Side-chain changes in a helical minibinder against an excisionase family protein

The starting design is a 92-residue minibinder that lays two helices against its target, an excisionase family DNA-binding protein from Bacillota.

Target sequence: MRQLRTDEKLLLSVEEAASLLGLSRSKFYLELDKGTFLSVRVGRSRRVPRQWLEDWVQGQIDHAQDRR

Starting design: SQLEEERDTLNTYKGLRLYFKNLFHRLSREIRKLKRERKKNKKDKKAVKKIKRKIKRAKAQRGRTSKSISALTEAIKDQQAKVAAAKAAAAQ

In silico complex, binder last:
């Protein structure tokens, strides 16, 4: 059975997701309420898929680079 | 209940894997379309450069998506064992 390391985590906590983006917890929750980020429920916890968040960030970078 | 929570987690992982499987297929279709566009525009050096950049980005995302599908497949296997354990405990 393979253990998932923190840097290989499939689903991030809200705190981890906010930290990855450099946002406060409060700001991240505001964006979640707006529907900016994908989240899923695991038990009673809200989690953010790591790849989705990383793809979202890369999309912002690509958009800026493609701006004409 | 513990059993309900473990089943809900399993369903979450399955749904997320389906999401990434669908994304993988969309990216594969996009890459094929871009390769056809590259061939059609082979004389336009600026267009070819832009298309190559789009292909590289799509391939990178598809690679990440494949890794996520594999990780979710492993997570689903582990979670199925947790559901089985919770089911056995609930029968006690």
């Amino acid at each position: 059975m393979r253990q998932l390391r923190t840097d290989e985590k499939l689903l991030l906590s809200v705190e981890e997701a906010a930290s990855l983006l450099g946002l406060s917890r409060s700001k991240f929750y505001l964006e979640l309420d707006k529907g900016t980020f994908l989240s899923v429920r695991v038990g009673r916890s809200r989690r953010v898929p790591r790849q989705w968040l990383e793809d979202w960030v890369q999309g912002q970078i690509d958009h800026a680079q493609d701006r004409r | 209940s513990q059993l309900e929570e473990e089943r809900d987690t399993l369903n979450t992982y399955k749904g997320l894997r389906l999401y990434f499987k669908n994304l993988f297929h969309r990216l594969s279709r996009e890459i094929r379309k871009l390769k056809r566009e590259r061939k059609k525009n082979k004389k336009d050096k600026k267009a070819v450069k832009k298309i190559k950049r789009k292909i590289k980005r799509a391939k990178a995302q598809r690679g990440r998506t494949s890794k996520s599908i594999s990780a979710l497949t492993e997570a689903i296997k582990d979670q199925q064992a947790k559901v089985a354990a919770a089911k056995a405990a609930a029968a006690q």

On the binder's first helix, Thr9, Thr12, Tyr13 and Leu16 rest against target Val42, Val40, Leu11 and Pro49, respectively, while Tyr19 meets target Trp52 and Phe20 meets target Gln51. The second helix presents Arg53, Arg57, Gln61 and Arg64 to an acidic stretch of the target formed by Asp55, Asp62 and Asp66. Further along, binder Thr65 and Ser68 hydrogen-bond to target Gln51, and binder Leu72 lies against target Leu10.

All structures and changes in binding described here are computed, not measured. Each mutant is built on the best design so far, called the baseline, and compared with it.

1. The prediction for F20L places it far below the baseline. Binder Phe20, on the first helix, lies against target Gln51, and with leucine there the complex cannot be modelled reliably. The broad aromatic face may supply packing that a smaller, branched side chain cannot.

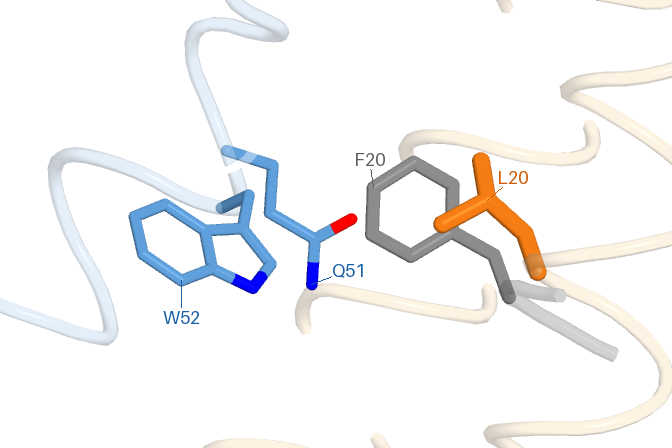
F20L beside target Gln51 and Trp52, with the old side chain in gray, the new one in orange and target residues in blue. Dashes in these pictures mark polar contacts in a single prediction; a bond that most other predictions lack is treated as absent in the text.

2. Predicted binding strength for the R64I mutant is far lower than for the baseline. Arg64, on the binder's second helix, leans on target Gln51 and forms a salt bridge with target Asp55. Isoleucine has neither the reach nor the charge, which may be why no dependable binding geometry emerges.

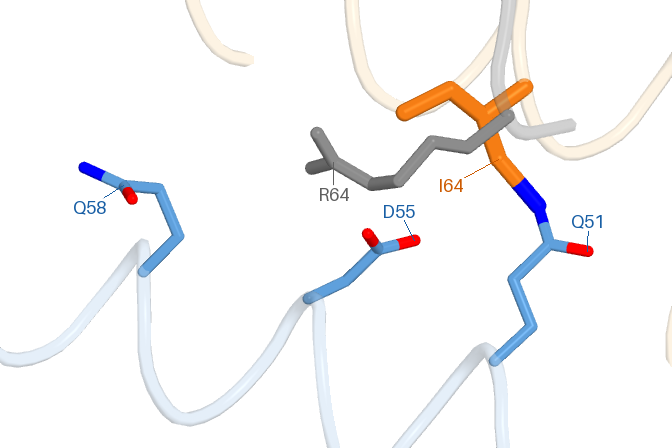
R64I with target Gln51, Asp55 and Gln58.

3. Consider A71L, which is expected to leave binding about the same. Binder Ala71 only grazes target Leu10, whereas leucine settles against both Lys9 and Leu10 of the target. Binder Tyr13, however, loses contact with target Leu11, so gain and loss may cancel. Alanine is kept.

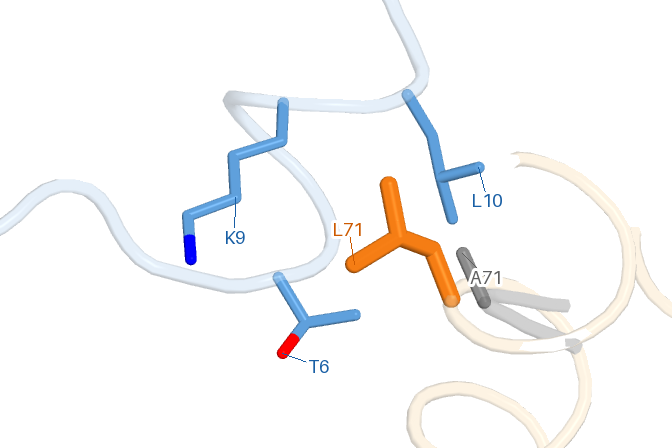
A71L with target Thr6, Lys9 and Leu10.

4. In the R32M mutant, the modelled interaction is roughly preserved. Neither side chain at this first-helix position has a lasting contact with the target. Elsewhere, binder Thr9 and Ser68 lose their packing against target Val42 and Gln51, respectively, at no evident cost. The baseline stands.

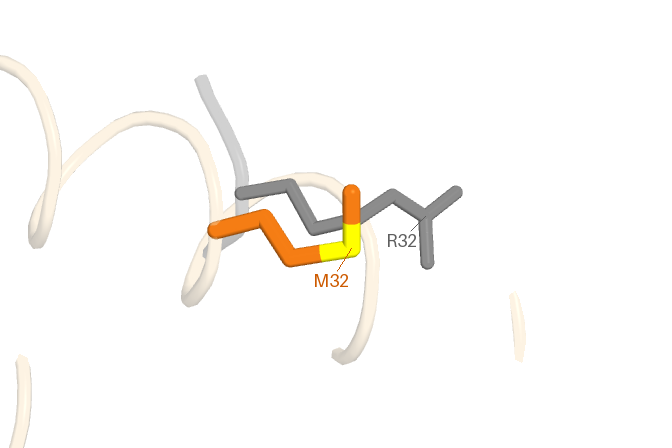
R32M, with no target residue near enough to draw.

5. Evaluation of A75V puts its predicted binding above the baseline. Binder Ala75, on the second helix, just brushes target Leu10. Valine reaches target Thr6 and Asp7, and neighbouring binder Glu74 gains packing and a hydrogen bond with Thr6. A modestly larger side chain appears to fill open space here, although binder Ser68 no longer packs against target Gln51. A75V is carried forward.

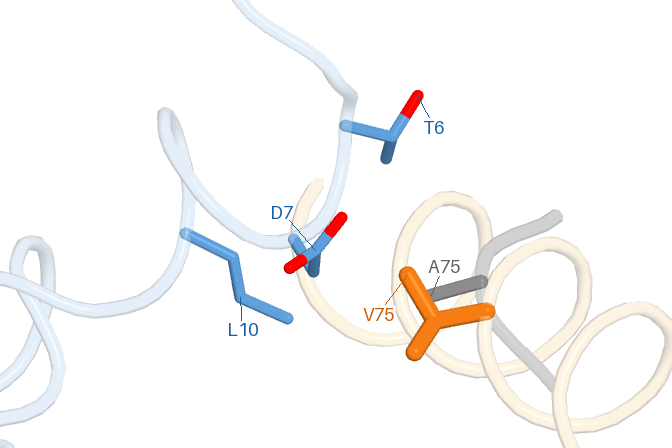
A75V with target Thr6, Asp7 and Leu10.

6. Computed binding for the V75I mutant seems weaker than for the new baseline. Isoleucine lies against target Leu10 and gives up valine's contacts with target Thr6 and Asp7. Since valine outperforms both alanine and isoleucine, the site probably rewards a particular size more than hydrophobicity as such. Valine stays.

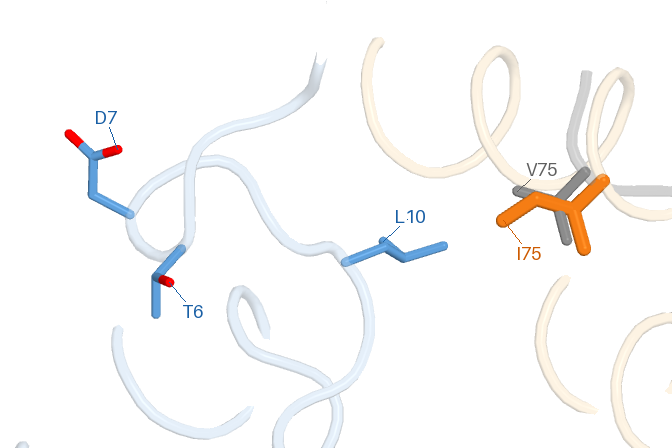
V75I with target Thr6, Asp7 and Leu10.

7. Turning to F20M, the prediction is a large loss of binding. Replacing the binder ring that covers target Gln51 leaves no trustworthy placement on the target. Methionine is hydrophobic and flexible but, like leucine, has no flat face, which suggests that shape matters at this position.

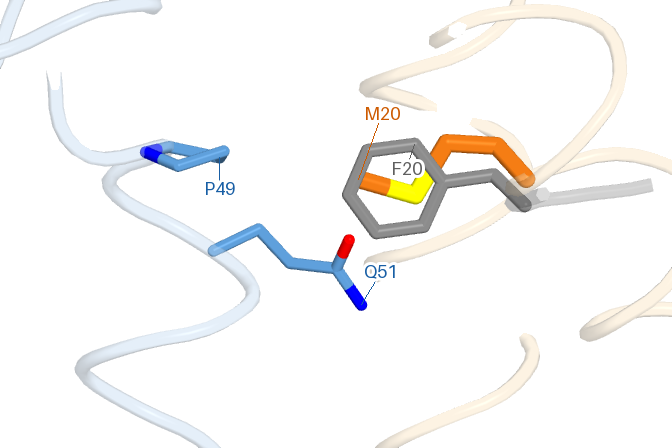
F20M with target Pro49 and Gln51.

8. In the R64A mutant, the predicted interaction is greatly weakened. Alanine cannot reproduce the binder arginine's salt bridge to target Asp55 or its contact with target Gln51, and the bound arrangement becomes uncertain. That a small, helix-friendly residue also fares badly points to the missing arginine, more than to the branching of isoleucine, as the cause of the earlier loss.

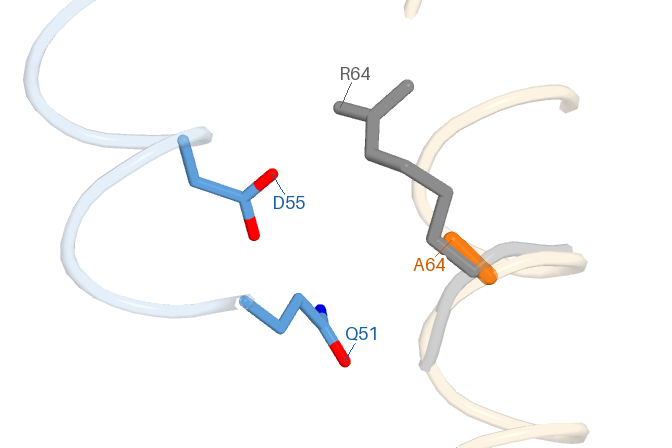
R64A, laid onto the earlier design's pose, with target Gln51 and Asp55.

9. Modelling of L72F against the target places it above the baseline. Both side chains at this second-helix position contact target Leu10, and the ring may cover it more fully. Binder Leu16 also shifts from target Pro49 to Val40, while hydrogen bonds from binder Thr12 to the target Arg41 backbone and from binder Glu74 to target Thr6 drop out. The contacts alone therefore do not explain the gain. L72F joins A75V in the baseline.

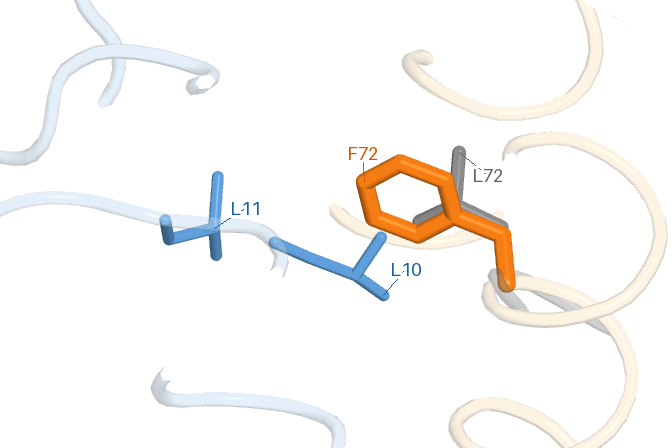
L72F with target Leu10 and Leu11.

10. Expected binding strength for the G63N mutant is about level with the baseline. Although this position adjoins binder Arg64, neither glycine nor asparagine engages the target consistently, which probably accounts for the indifference. The change is not adopted.

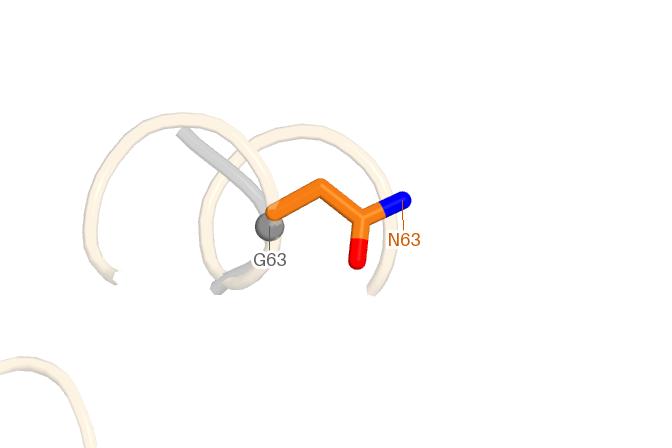
G63N, with no target residue near enough to draw.

11. Take F20L again, now alongside A75V and L72F: it is predicted to harm binding severely. Leucine makes only glancing contact with target Gln51, and adjacent binder Tyr19 loses its hydrogen bond to target Trp52. The phenylalanine, which is retained, may thus help to seat its neighbour as well as making its own contact.

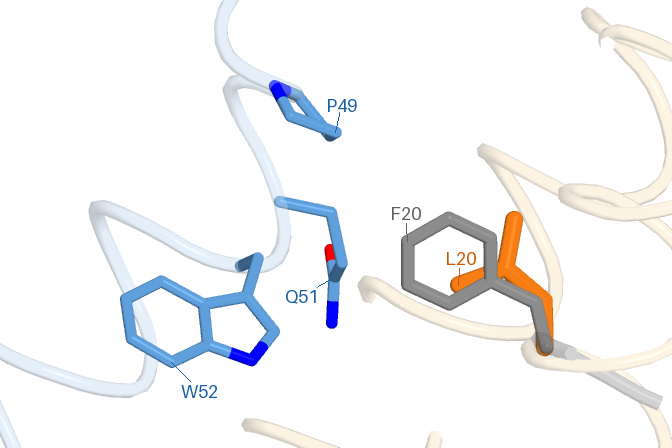
F20L with target Pro49, Gln51 and Trp52.

12. In the L16H mutant, the computed interaction is much weaker. In the baseline, Leu16 of the binder's first helix nestles against target Leu11 and Val40, while the mutant yields no convincing complex. A polar imidazole is plausibly costly to bury among aliphatic side chains that offer it no hydrogen-bond partner.

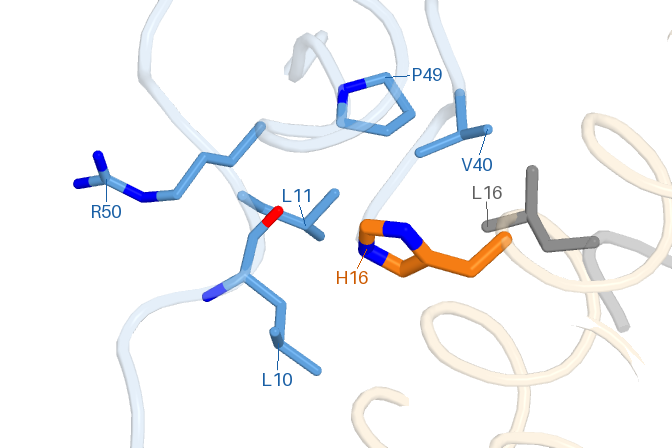
L16H with target Leu10, Leu11, Val40, Pro49 and Arg50.

13. The calculation for Y19L places it below the baseline. Binder Tyr19 both lies against target Trp52 and hydrogen-bonds to it, whereas leucine scarcely reaches that residue and has no polar group. Binder Phe20 picks up contact with the tryptophan, but this apparently does not compensate. Tyrosine is kept.

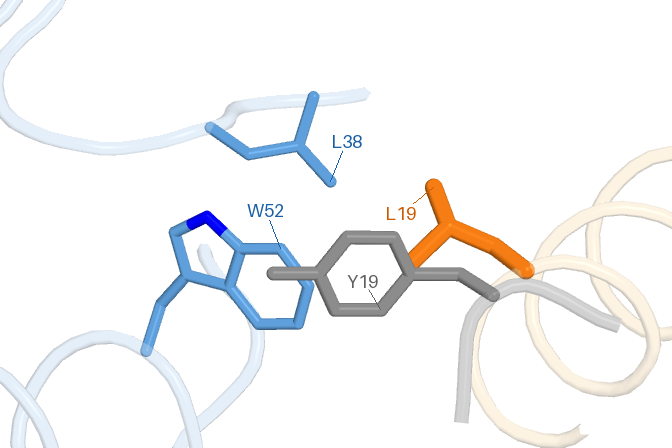
Y19L with target Leu38 and Trp52.

14. Predicted affinity for the Q61E mutant is lower than for the baseline. Gln61, on the binder's second helix, sits against target Asp55 and hydrogen-bonds to it. Glutamate has nearly the same shape but replaces the amide donor with a negative charge close to the aspartate, so repulsion is the likely cause.

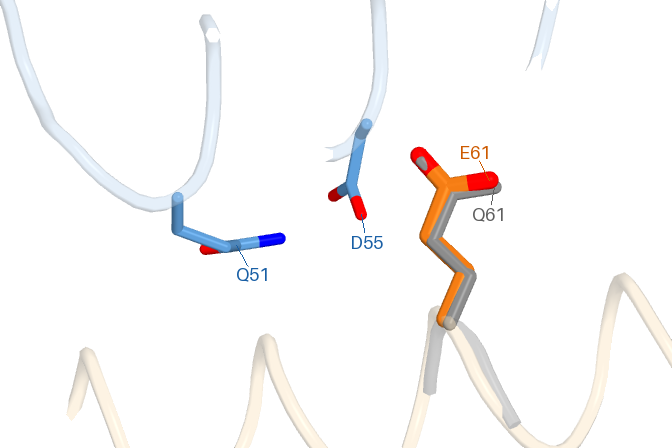
Q61E with target Gln51 and Asp55.

15. Consider S68T, which is expected to improve binding. Threonine preserves the serine's hydrogen bond to target Gln51, and on the other helix binder Phe20 gains contact with target Pro49. The added methyl group may subtly adjust how the helices sit without sacrificing the hydroxyl. S68T is carried forward with A75V and L72F.

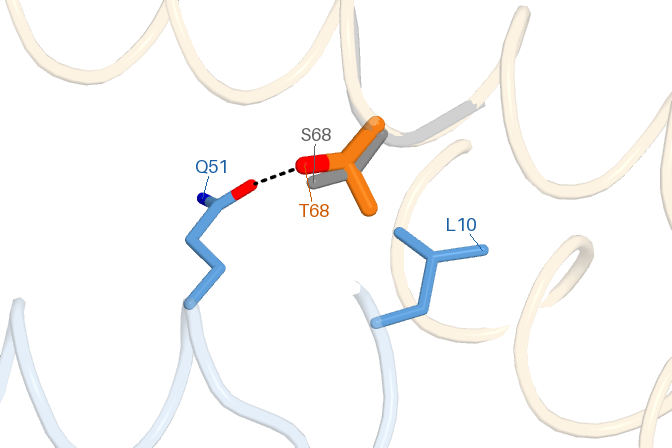
S68T with target Leu10 and Gln51.

16. In the R64M mutant, the modelled interaction is sharply weakened. Binder Arg64 still pairs with target Asp55 in the baseline, and methionine leaves the binder without a well-defined position on the target. As methionine keeps much of arginine's length, the charged end group is probably what all the replacements tried here are missing.

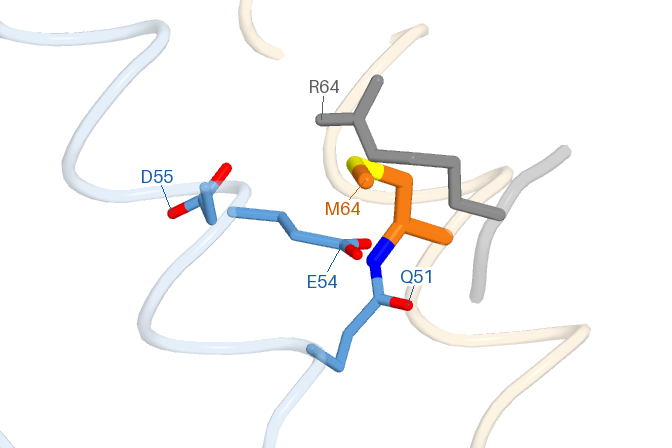
R64M with target Gln51, Glu54 and Asp55.

17. The prediction for E74K places it about level with the baseline. In this baseline, binder Glu74 touches target Thr6 and once again hydrogen-bonds to it. Lysine makes no persistent contact, while binder Tyr13 gains one with target Val42. The glutamate's contribution seems either small or readily offset, and the baseline is unchanged.

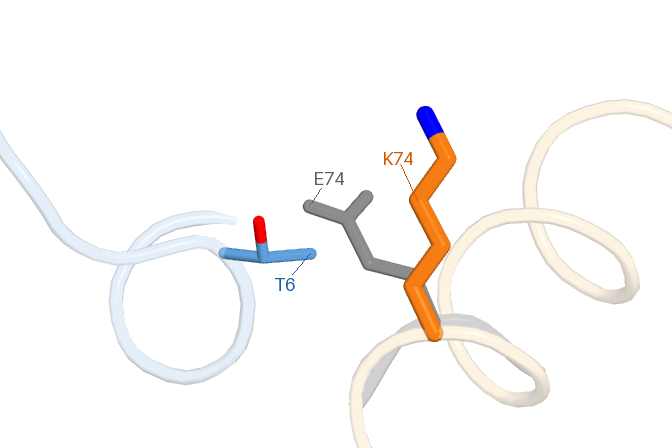
E74K with target Thr6.

18. Computed binding strength for the L23Y mutant seems lower than for the baseline. Leu23, on the binder's first helix, only skims target Gln51 and Asp55. Tyrosine forms a hydrogen bond to Asp55, but binder Gln61 loses its own bond to that residue. The bulkier side chain may be displacing a better-placed partner, and leucine stays.

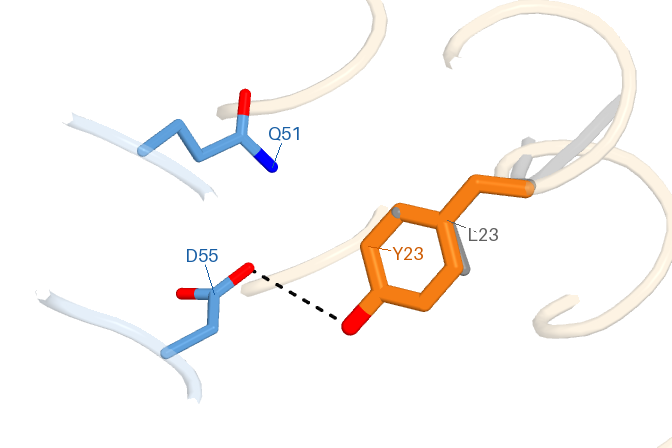
L23Y with target Gln51 and Asp55.

19. Turning to T12F, the prediction is a large loss of binding. Binder Thr12 rests on target Val40, and phenylalanine extends this contact to target Leu11 and Val42. Yet binder Tyr13, Leu16 and Val75 lose their contacts with target Leu11, Val40 and Asp7, respectively. The ring appears to crowd out its neighbours and unsettle the wider interface, and it is not adopted.

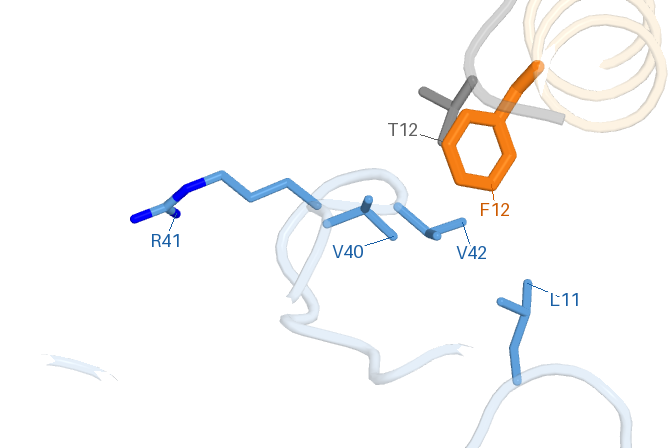
T12F with target Leu11, Val40, Arg41 and Val42.

The best design overall carries S68T, L72F and A75V. It is predicted to bind far better than the starting design, and its interface is modelled with confidence.

Final design: SQLEEERDTLNTYKGLRLYFKNLFHRLSREIRKLKRERKKNKKDKKAVKKIKRKIKRAKAQRGRTSKTISAFTEVIKDQQAKVAAAKAAAAQ

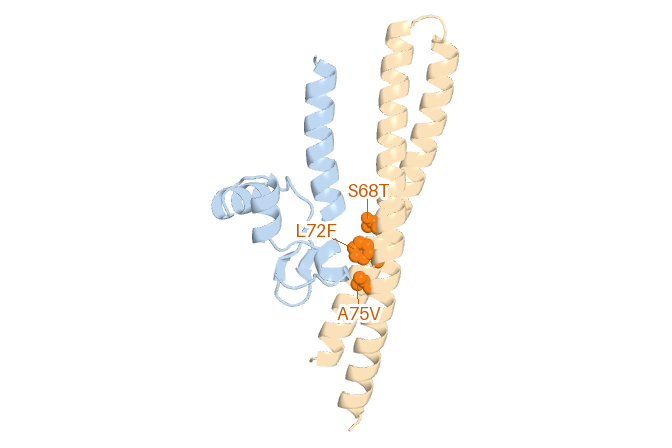
The whole final complex, with the target in pale blue, the binder in pale orange and the side chains that differ from the start as orange spheres.

For this target, the predictions favor a binder that combines close-fitting nonpolar contacts with complementary charge. On the first helix, they favor an aliphatic Leu16 against target Leu11 and Val40, an aromatic, hydrogen-bonding Tyr19 at target Trp52, and the ring of Phe20 over target Pro49 and Gln51. On the second, they favor a positive Arg64 and a neutral donor, Gln61, at target Asp55. Binder Arg53 and Arg57 continue the charge pairing along the target's acidic stretch, although neither is tested by a change.

The predicted gains come from modest enlargements further along the second helix: threonine at position 68 beside target Gln51, phenylalanine at 72 on target Leu10, and valine, in preference to alanine or isoleucine, at 75 against target Thr6, Asp7 and Leu10. The predictions disfavor removing the binder's rings at 19 and 20 or its charge at 64, putting histidine at 16, and setting an acid beside target Asp55. They also disfavor the large rings tried at 12 and 23, whose new contacts come at the expense of existing ones.